Researcher: The target is a bacterial IraD/Gp25-like domain-containing protein, and the binder is a 73-residue minibinder.

Target sequence: MLALFAPPPEPLTIPKSHKLYLVPTTFGDEFDPDFAPQPSSLAELPDIEPWLKRFVVSLLEIWIGQRAPQQLSRWCHRAIYQELIRKIGSINTLPKVRNIYRCQPIEGVEEVTVTLRFGDRIRSLVIRFEGVDKRWLCTELFLI

Starting design: MSKKERIEVDEQIDQIYVQLAKILLRKHKKFSPENLPTFFGYIPAIVALNDMKDVKGAKKLLKKFKKWVKENT

This is the structural model for those sequences.
Amino acid sequence: MLALFAPPPEPLTIPKSHKLYLVPTTFGDEFDPDFAPQPSSLAELPDIEPWLKRFVVSLLEIWIGQRAPQQLSRWCHRAIYQELIRKIGSINTLPKVRNIYRCQPIEGVEEVTVTLRFGDRIRSLVIRFEGVDKRWLCTELFLI
Amino acid sequence: MSKKERIEVDEQIDQIYVQLAKILLRKHKKFSPENLPTFFGYIPAIVALNDMKDVKGAKKLLKKFKKWVKENT
């Protein structure tokens, strides 16, 4: 009767935070600029919309085993890149991108939800980008 | 007629994922990994009912899912 839905996939482990900035209330007090990557103004950063689309396509191609992960190594925090490498081959078919949702909680931080259709299932990429050193850097990545 | 309602179900699923993304990215302590299996159990069922054009069934299950999300996040 309810055998129509597959068992849920194993949830991704929620990693320790790799955020270079905290989402406020007290943003400035917890940041030491002398020892951290320098935040970039929006004028110094590439447009997020075309960047995000290229990142997502590249990411999915890496997970299906069709793209070398090194192509994203400069665009991911080191811990995220290691998780990306562990996930190579973890999907067997390229999902259909349904919709992309963005939220900018503070300047230079983008929170992204990408809904994906894997056959009869919907999953979501959850991505955080931080604008540092004139580029968007992925600092959080979940497939849920 | 029912196509518009099926699109609305799909959009509501997406908005629940947007809510979940904010919880995960902002370290909301009410949401924990043991809640994820229940979360992922609802979504395939809603999608299957919606794809089969059982919109009443999909909406009923979606309402239950929204209540669960509110209570567990």

How does the binder sit?

Modeller: All structures and outcomes here are computed, not measured. The binder's first helix lies across the target's strands. Its D14 forms a salt bridge with target R98 and hydrogen bonds with N99, Y101 and T115, while its Y17 rests among target T115, I122, R123, S124 and I144. Further along, binder A21 and L25 cover target V126, and R26 pairs with target E111. From the second helix, F40, V47 and D51 meet target I144, I122 and R117, respectively.

Researcher: In what direction, if any, would P44E and M52K together move binding?

Modeller: Upward, by prediction. Neither second-helix position has a steady target contact beforehand. E44 now forms a salt bridge with target R121, while K52 stays unengaged, and binder D10 gains a salt bridge with target R98. The added charge pairs are a plausible cause, though neither change is tested alone. Both enter the parent sequence, the best design so far.

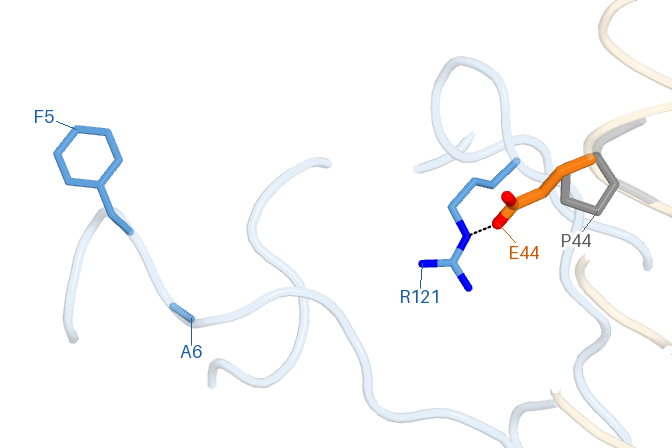
P44E near target F5, A6 and R121, with the old side chain gray, the new one orange and target residues blue. Throughout, dashed lines are the polar contacts of just the one model drawn; the text goes by what most predictions agree on, which may be fewer bonds.

Researcher: I need a binder at least as good as the parent sequence. Does the A21G variant clear that bar?

Modeller: Yes, it is predicted to roughly match it. Alanine's methyl sits against target V126, whereas glycine only grazes V126 and T113. Binder L25 picks up target I127, perhaps compensating. With no gain, the parent keeps A21.

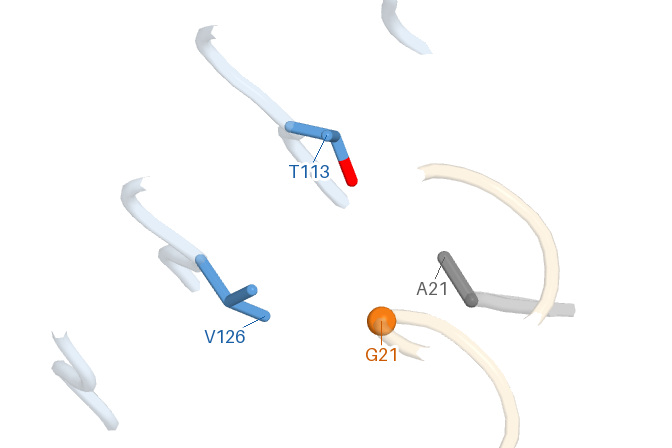
A21G with target T113 and V126.

Researcher: Claim: the F40H variant is a better binder than the parent. Agree or disagree?

Modeller: Agree, it is predicted to bind better. On the second helix, phenylalanine lies against target I144; histidine meets target R123 instead as the binder repositions. A smaller, more polar ring may suit that charged neighbourhood. H40 is carried forward.

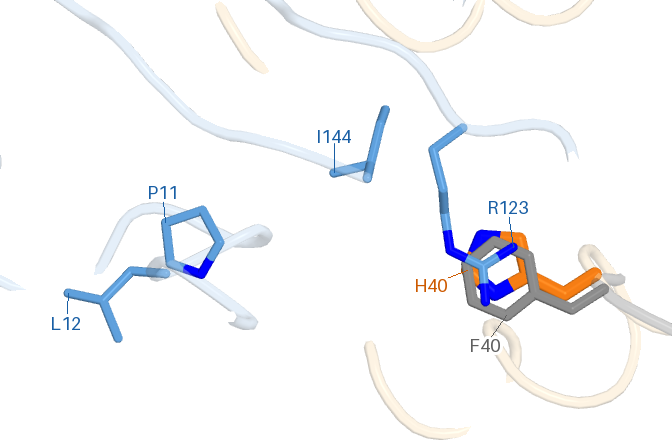
F40H with target P11, L12, R123 and I144.

Researcher: Would V18Q disrupt binding?

Modeller: Yes, predicted binding suffers. Both side chains reach from the first helix to target Y101 and T113, although the binder settles differently. The contacts don't explain the loss, but compact, nonpolar valine may fit against the tyrosine ring better than a flexible amide.

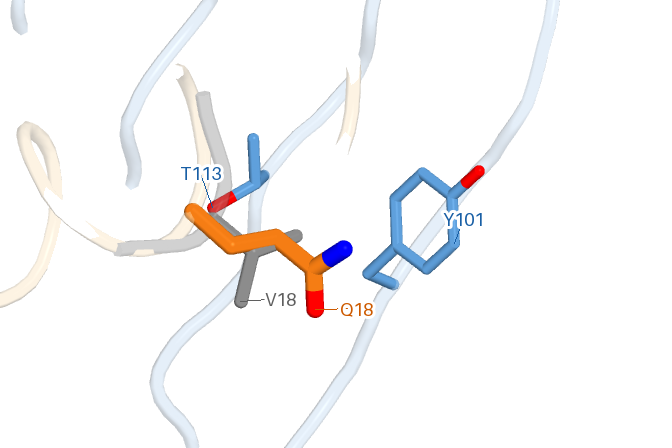
V18Q with target Y101 and T113.

Researcher: Does L36F weaken or strengthen the association?

Modeller: Neither, in the prediction. Leucine on the second helix has no lasting target contact here, while phenylalanine reaches target P8 and I144 in an altered pose. Extra nonpolar contact does not always pay, and L36 stays.

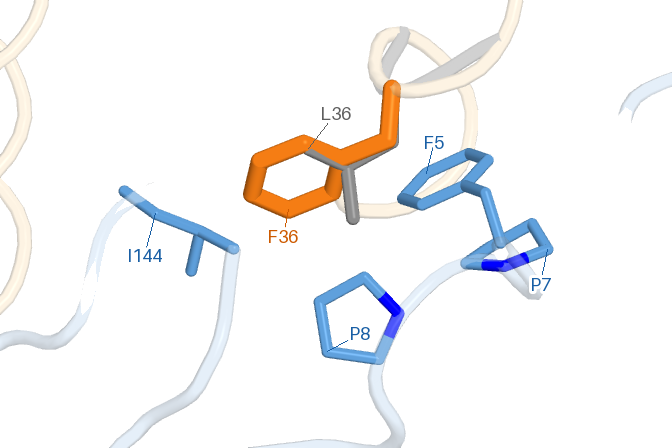
L36F with target F5, P7, P8 and I144, the old binder laid onto the new pose.

Researcher: Which way, if any, would A21P move binding?

Modeller: Sharply downward, as modelled. Proline still touches target V126, but binder L25 loses target E111 and V126, and binder Y17 loses target I144. Proline lacks the backbone NH that a helix needs, so it probably distorts the first helix and displaces its neighbours.

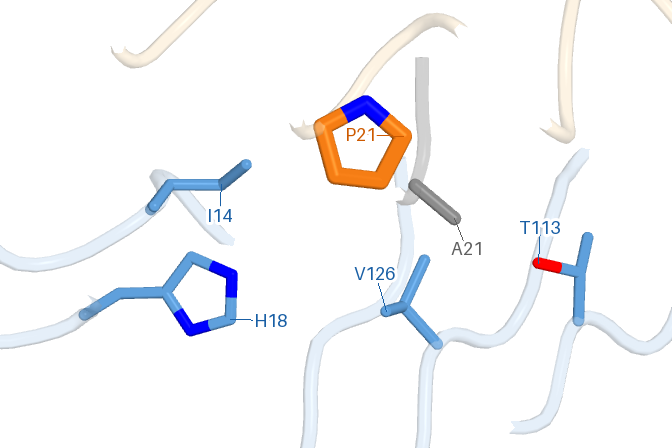
A21P with target I14, H18, T113 and V126.

Researcher: Is the H40D variant at least as good as the parent?

Modeller: No, it is predicted to fall short. Aspartate trades histidine's contact with target R123 for a salt bridge with R121, and binder V47 replaces I43 against target I122. Binder E44 can already pair with R121, so a second acid may add little while giving up the ring.

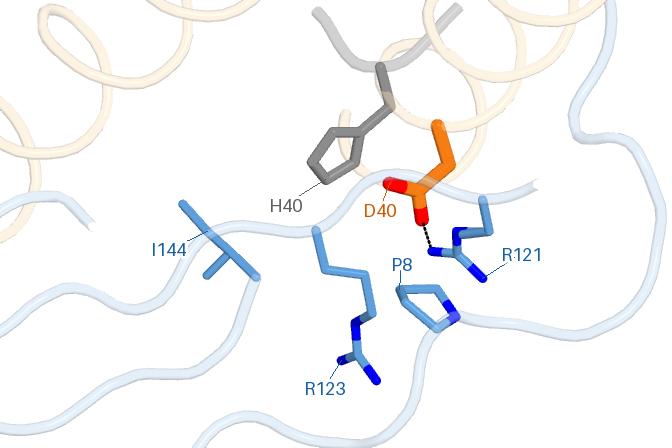
H40D with target P8, R121, R123 and I144.

Researcher: Claim: D14E makes a better binder. Agree?

Modeller: Disagree; it is expected to bind worse. Glutamate keeps the salt bridge to target R98 and the hydrogen bonds to N99, Y101 and T115. But the binder moves, losing D10's backbone hydrogen bond to target R98 and D51's salt bridge to target R117. The extra methylene seems to preserve the local network at the expense of contacts elsewhere.

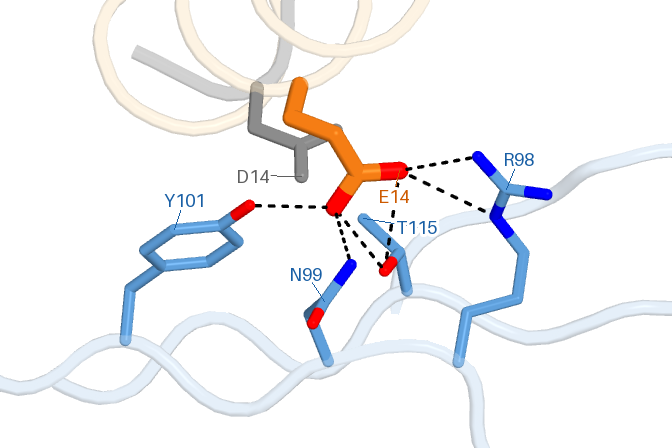
D14E with target R98, N99, Y101 and T115.

Researcher: Would D14F disrupt binding?

Modeller: Yes, the prediction is weaker binding. The ring lies against target N99, I100, Y101 and T115 but cannot reproduce aspartate's salt bridge or hydrogen bonds. Binder K22 finds target Y101, yet D10's backbone bond to target R98 goes again. Together, these variants suggest that the site needs both aspartate's charge and its short reach.

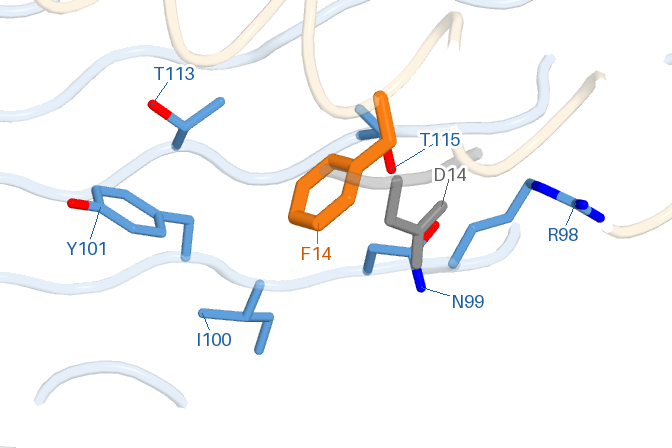
D14F with target R98, N99, I100, Y101, T113 and T115.

Researcher: Does D10G weaken or strengthen the association?

Modeller: It strengthens it, by prediction. This first-helix position gives up its salt bridge with target R98 but keeps the backbone hydrogen bond. As the binder resettles, its I13 and V47 meet target I122, while I43 leaves that residue and H40 leaves target R123. Removing the side chain may allow better seating, with binder D14 still pairing with R98. G10 joins the parent.

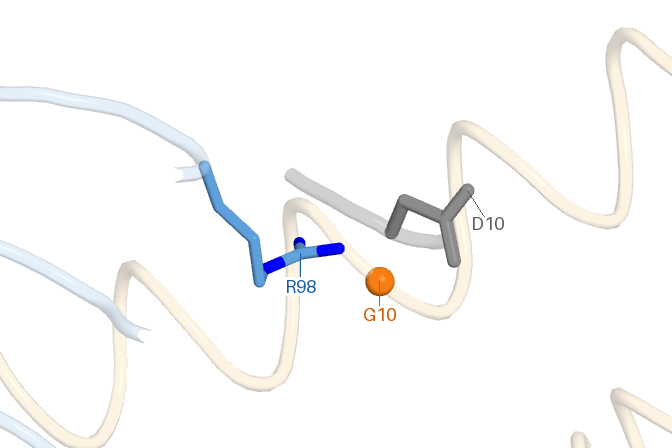
D10G with target R98.

Researcher: In what direction would H40Y with K64F move binding?

Modeller: Downward, as computed. H40 now rests on target I144; tyrosine keeps that contact and adds target P11. Position 64, on the third helix, has no steady target contact in either form. Binder E44 gains a salt bridge with target R121, while R26 sits less snugly against target E111. The loss cannot be assigned to either change alone.

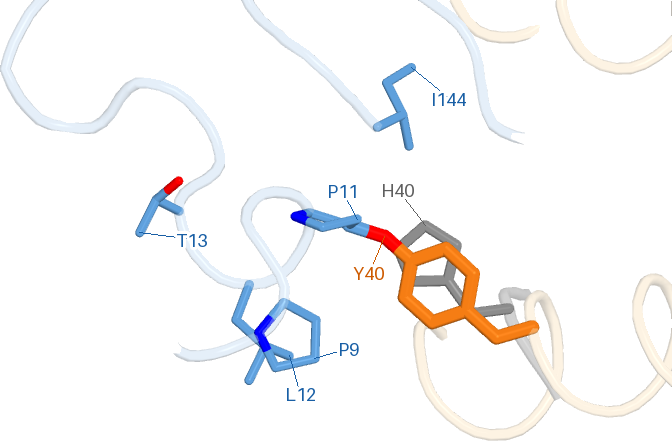
H40Y with target P9, P11, L12, T13 and I144.

Researcher: Does the R26E variant at least match the parent?

Modeller: No, its predicted binding falls short. Arginine on the first helix forms a salt bridge with target E111, whereas glutamate holds no stable contact, and binder L24 and L25 come off target F142. Facing an acid with another acid probably pushes this end of the helix away.

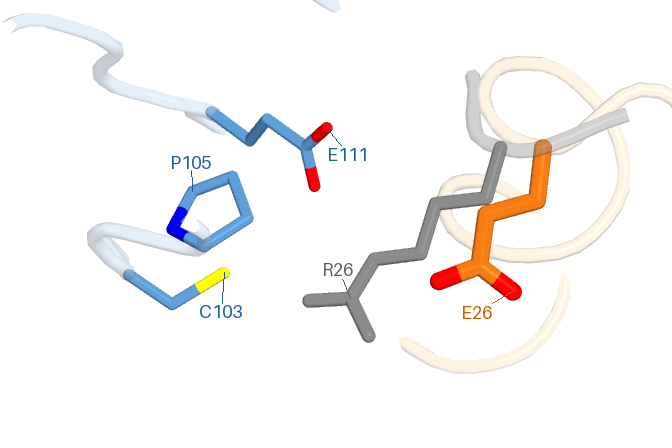
R26E with target C103, P105 and E111.

Researcher: Claim: K27R improves the binder. Agree or disagree?

Modeller: Disagree; it is modelled as about equal. Lysine on the first helix has no regular partner, and arginine merely brushes target P15 and K16. Binder H40 and E44 also engage target R123, with no net benefit. Position 27 looks peripheral, and the lysine stays.

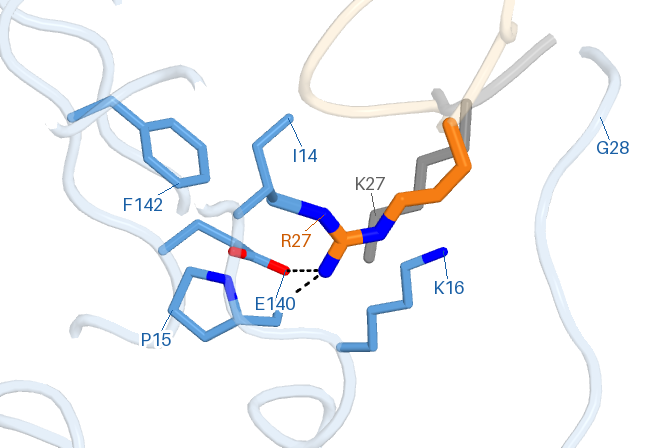
K27R with target I14, P15, K16, G28, E140 and F142, the old binder laid onto the new pose.

Researcher: Would R26H disrupt binding?

Modeller: No, predicted binding looks undisturbed. Histidine stays against target E111, replacing the salt bridge with a hydrogen bond, though binder L24 loses target F142. A hydrogen-bond donor therefore seems sufficient here. The parent retains R26.

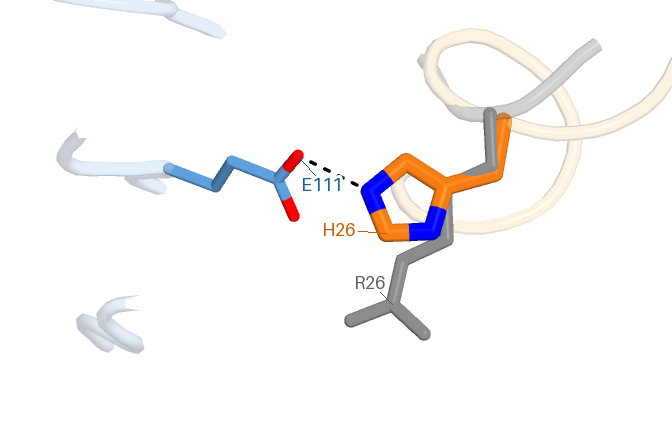
R26H with target E111, the old binder laid onto the new pose.

Researcher: Does Y17L weaken or strengthen the association?

Modeller: It is predicted to weaken it. Tyrosine spans target T115, I122, R123, S124 and I144 from the first helix and hydrogen-bonds to the backbone of I122. Leucine retains only S124. It probably has too little reach to fill the site, and it has no hydroxyl for that bond.

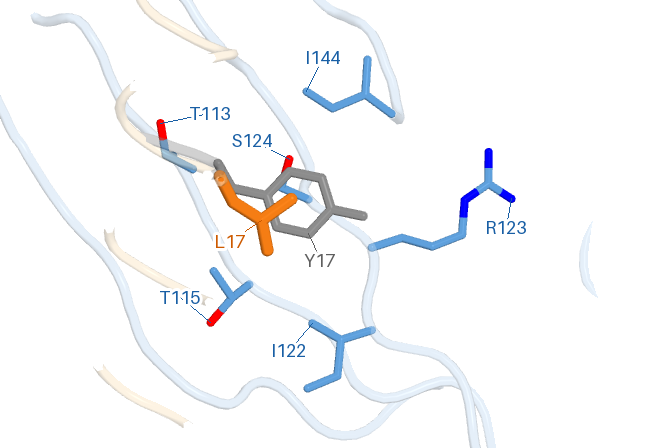
Y17L with target T113, T115, I122, R123, S124 and I144.

Researcher: Which way would A21V plus R26F move binding?

Modeller: Downward, in the prediction. Valine adds target T113 to alanine's contact with V126. Phenylalanine lies against target P105 and E111 but forfeits the salt bridge. Leaving E111 without that polar partner could be costly, as could a branched side chain crowding the interface; this variant cannot separate the two.

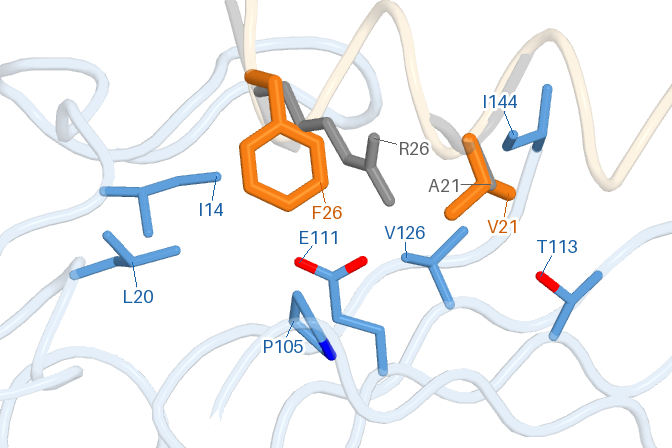
A21V and R26F with target I14, L20, P105, E111, T113, V126 and I144, the old binder laid onto the new pose.

Researcher: I still need something at least as good as the parent. Does F31I clear that bar?

Modeller: Yes, and it is predicted to surpass it. In the loop after the first helix, phenylalanine makes no steady target contact, and isoleucine only skims target I144. The binder adjusts its position, and its L20 leaves I144. These contacts don't account for the gain. I31 is carried forward.

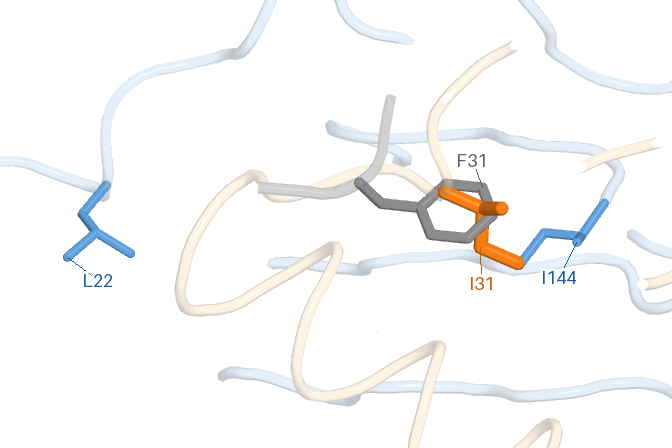
F31I with target L22 and I144.

Researcher: Claim: the L24F variant binds better. Agree?

Modeller: Disagree; the prediction is about equal. Leucine on the first helix covers target V126, F142 and I144. Phenylalanine keeps V126 and F142 but not I144, and binder L25 loses target F142. This nonpolar patch appears to accept either side chain, so L24 remains.

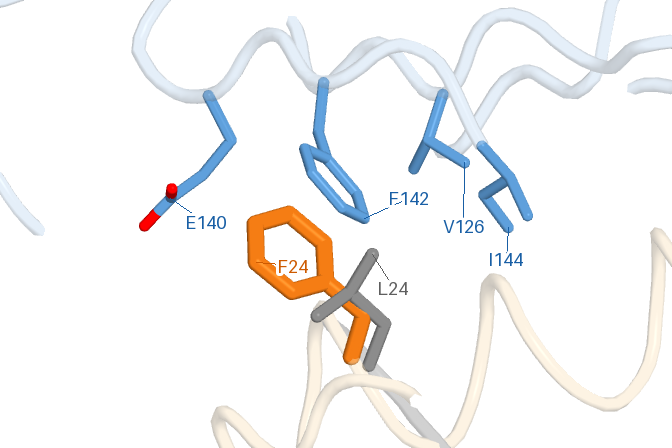
L24F with target V126, E140, F142 and I144.

Researcher: Would V47Q disrupt binding?

Modeller: Yes, and severely, as modelled. Valine on the second helix sits against target I122. Glutamine keeps that contact and also reaches target R117, so the contacts alone don't explain so large a drop. Tucking a polar amide against isoleucine may cost it water without supplying a hydrogen-bond partner.

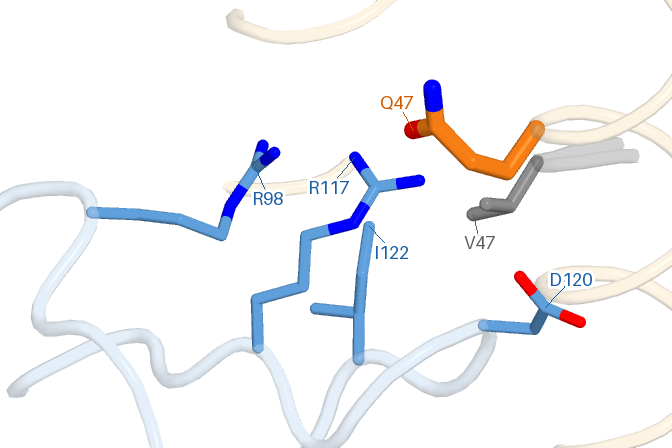
V47Q with target R98, R117, D120 and I122.

Researcher: Which design is best overall?

Modeller: The one carrying D10G, F31I, F40H, P44E and M52K. It is predicted to bind far better than the start, and its modelled interface is confident.

Final design: MSKKERIEVGEQIDQIYVQLAKILLRKHKKISPENLPTFHGYIEAIVALNDKKDVKGAKKLLKKFKKWVKENT

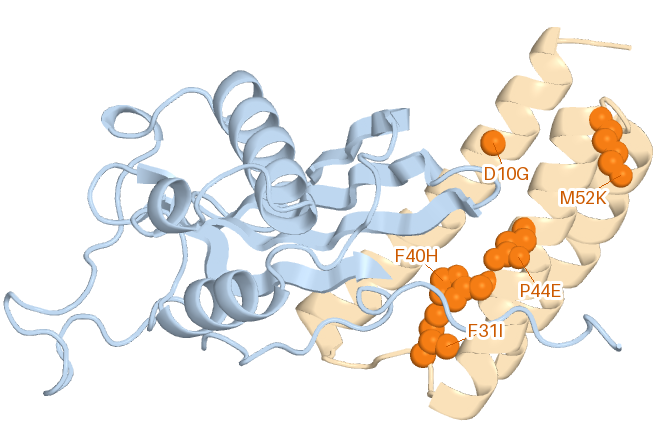
The whole final complex, with the target pale blue, the binder pale orange and side chains that differ from the start as orange spheres.

Researcher: What does this target want from a binder?

Modeller: The predictions favor a first helix anchored by a short acid at position 14, facing target R98, N99, Y101 and T115, and a tyrosine at 17 that reaches the backbone of target I122. They favor compact nonpolar side chains at binder 18, against target Y101 and T113, and at 47, against target I122. Binder 21 does well small, 24 and 25 supply nonpolar cover for target V126 and F142, and 26 suits arginine or histidine opposite target E111.

On the second helix, the best design sets acids at 44 and 51 against target R121 and R117. Histidine at binder 40, glycine at 10 and isoleucine at 31 are also favored, though for less certain reasons.

The predictions argue most strongly against proline at binder 21 and glutamine at 47. They also disfavor a longer or aromatic residue at 14, leucine at 17, glutamine at 18, and an acid at 26 or 40. An added contact or salt bridge is not enough in itself; what seems to matter is that the rest of the binder stays well seated.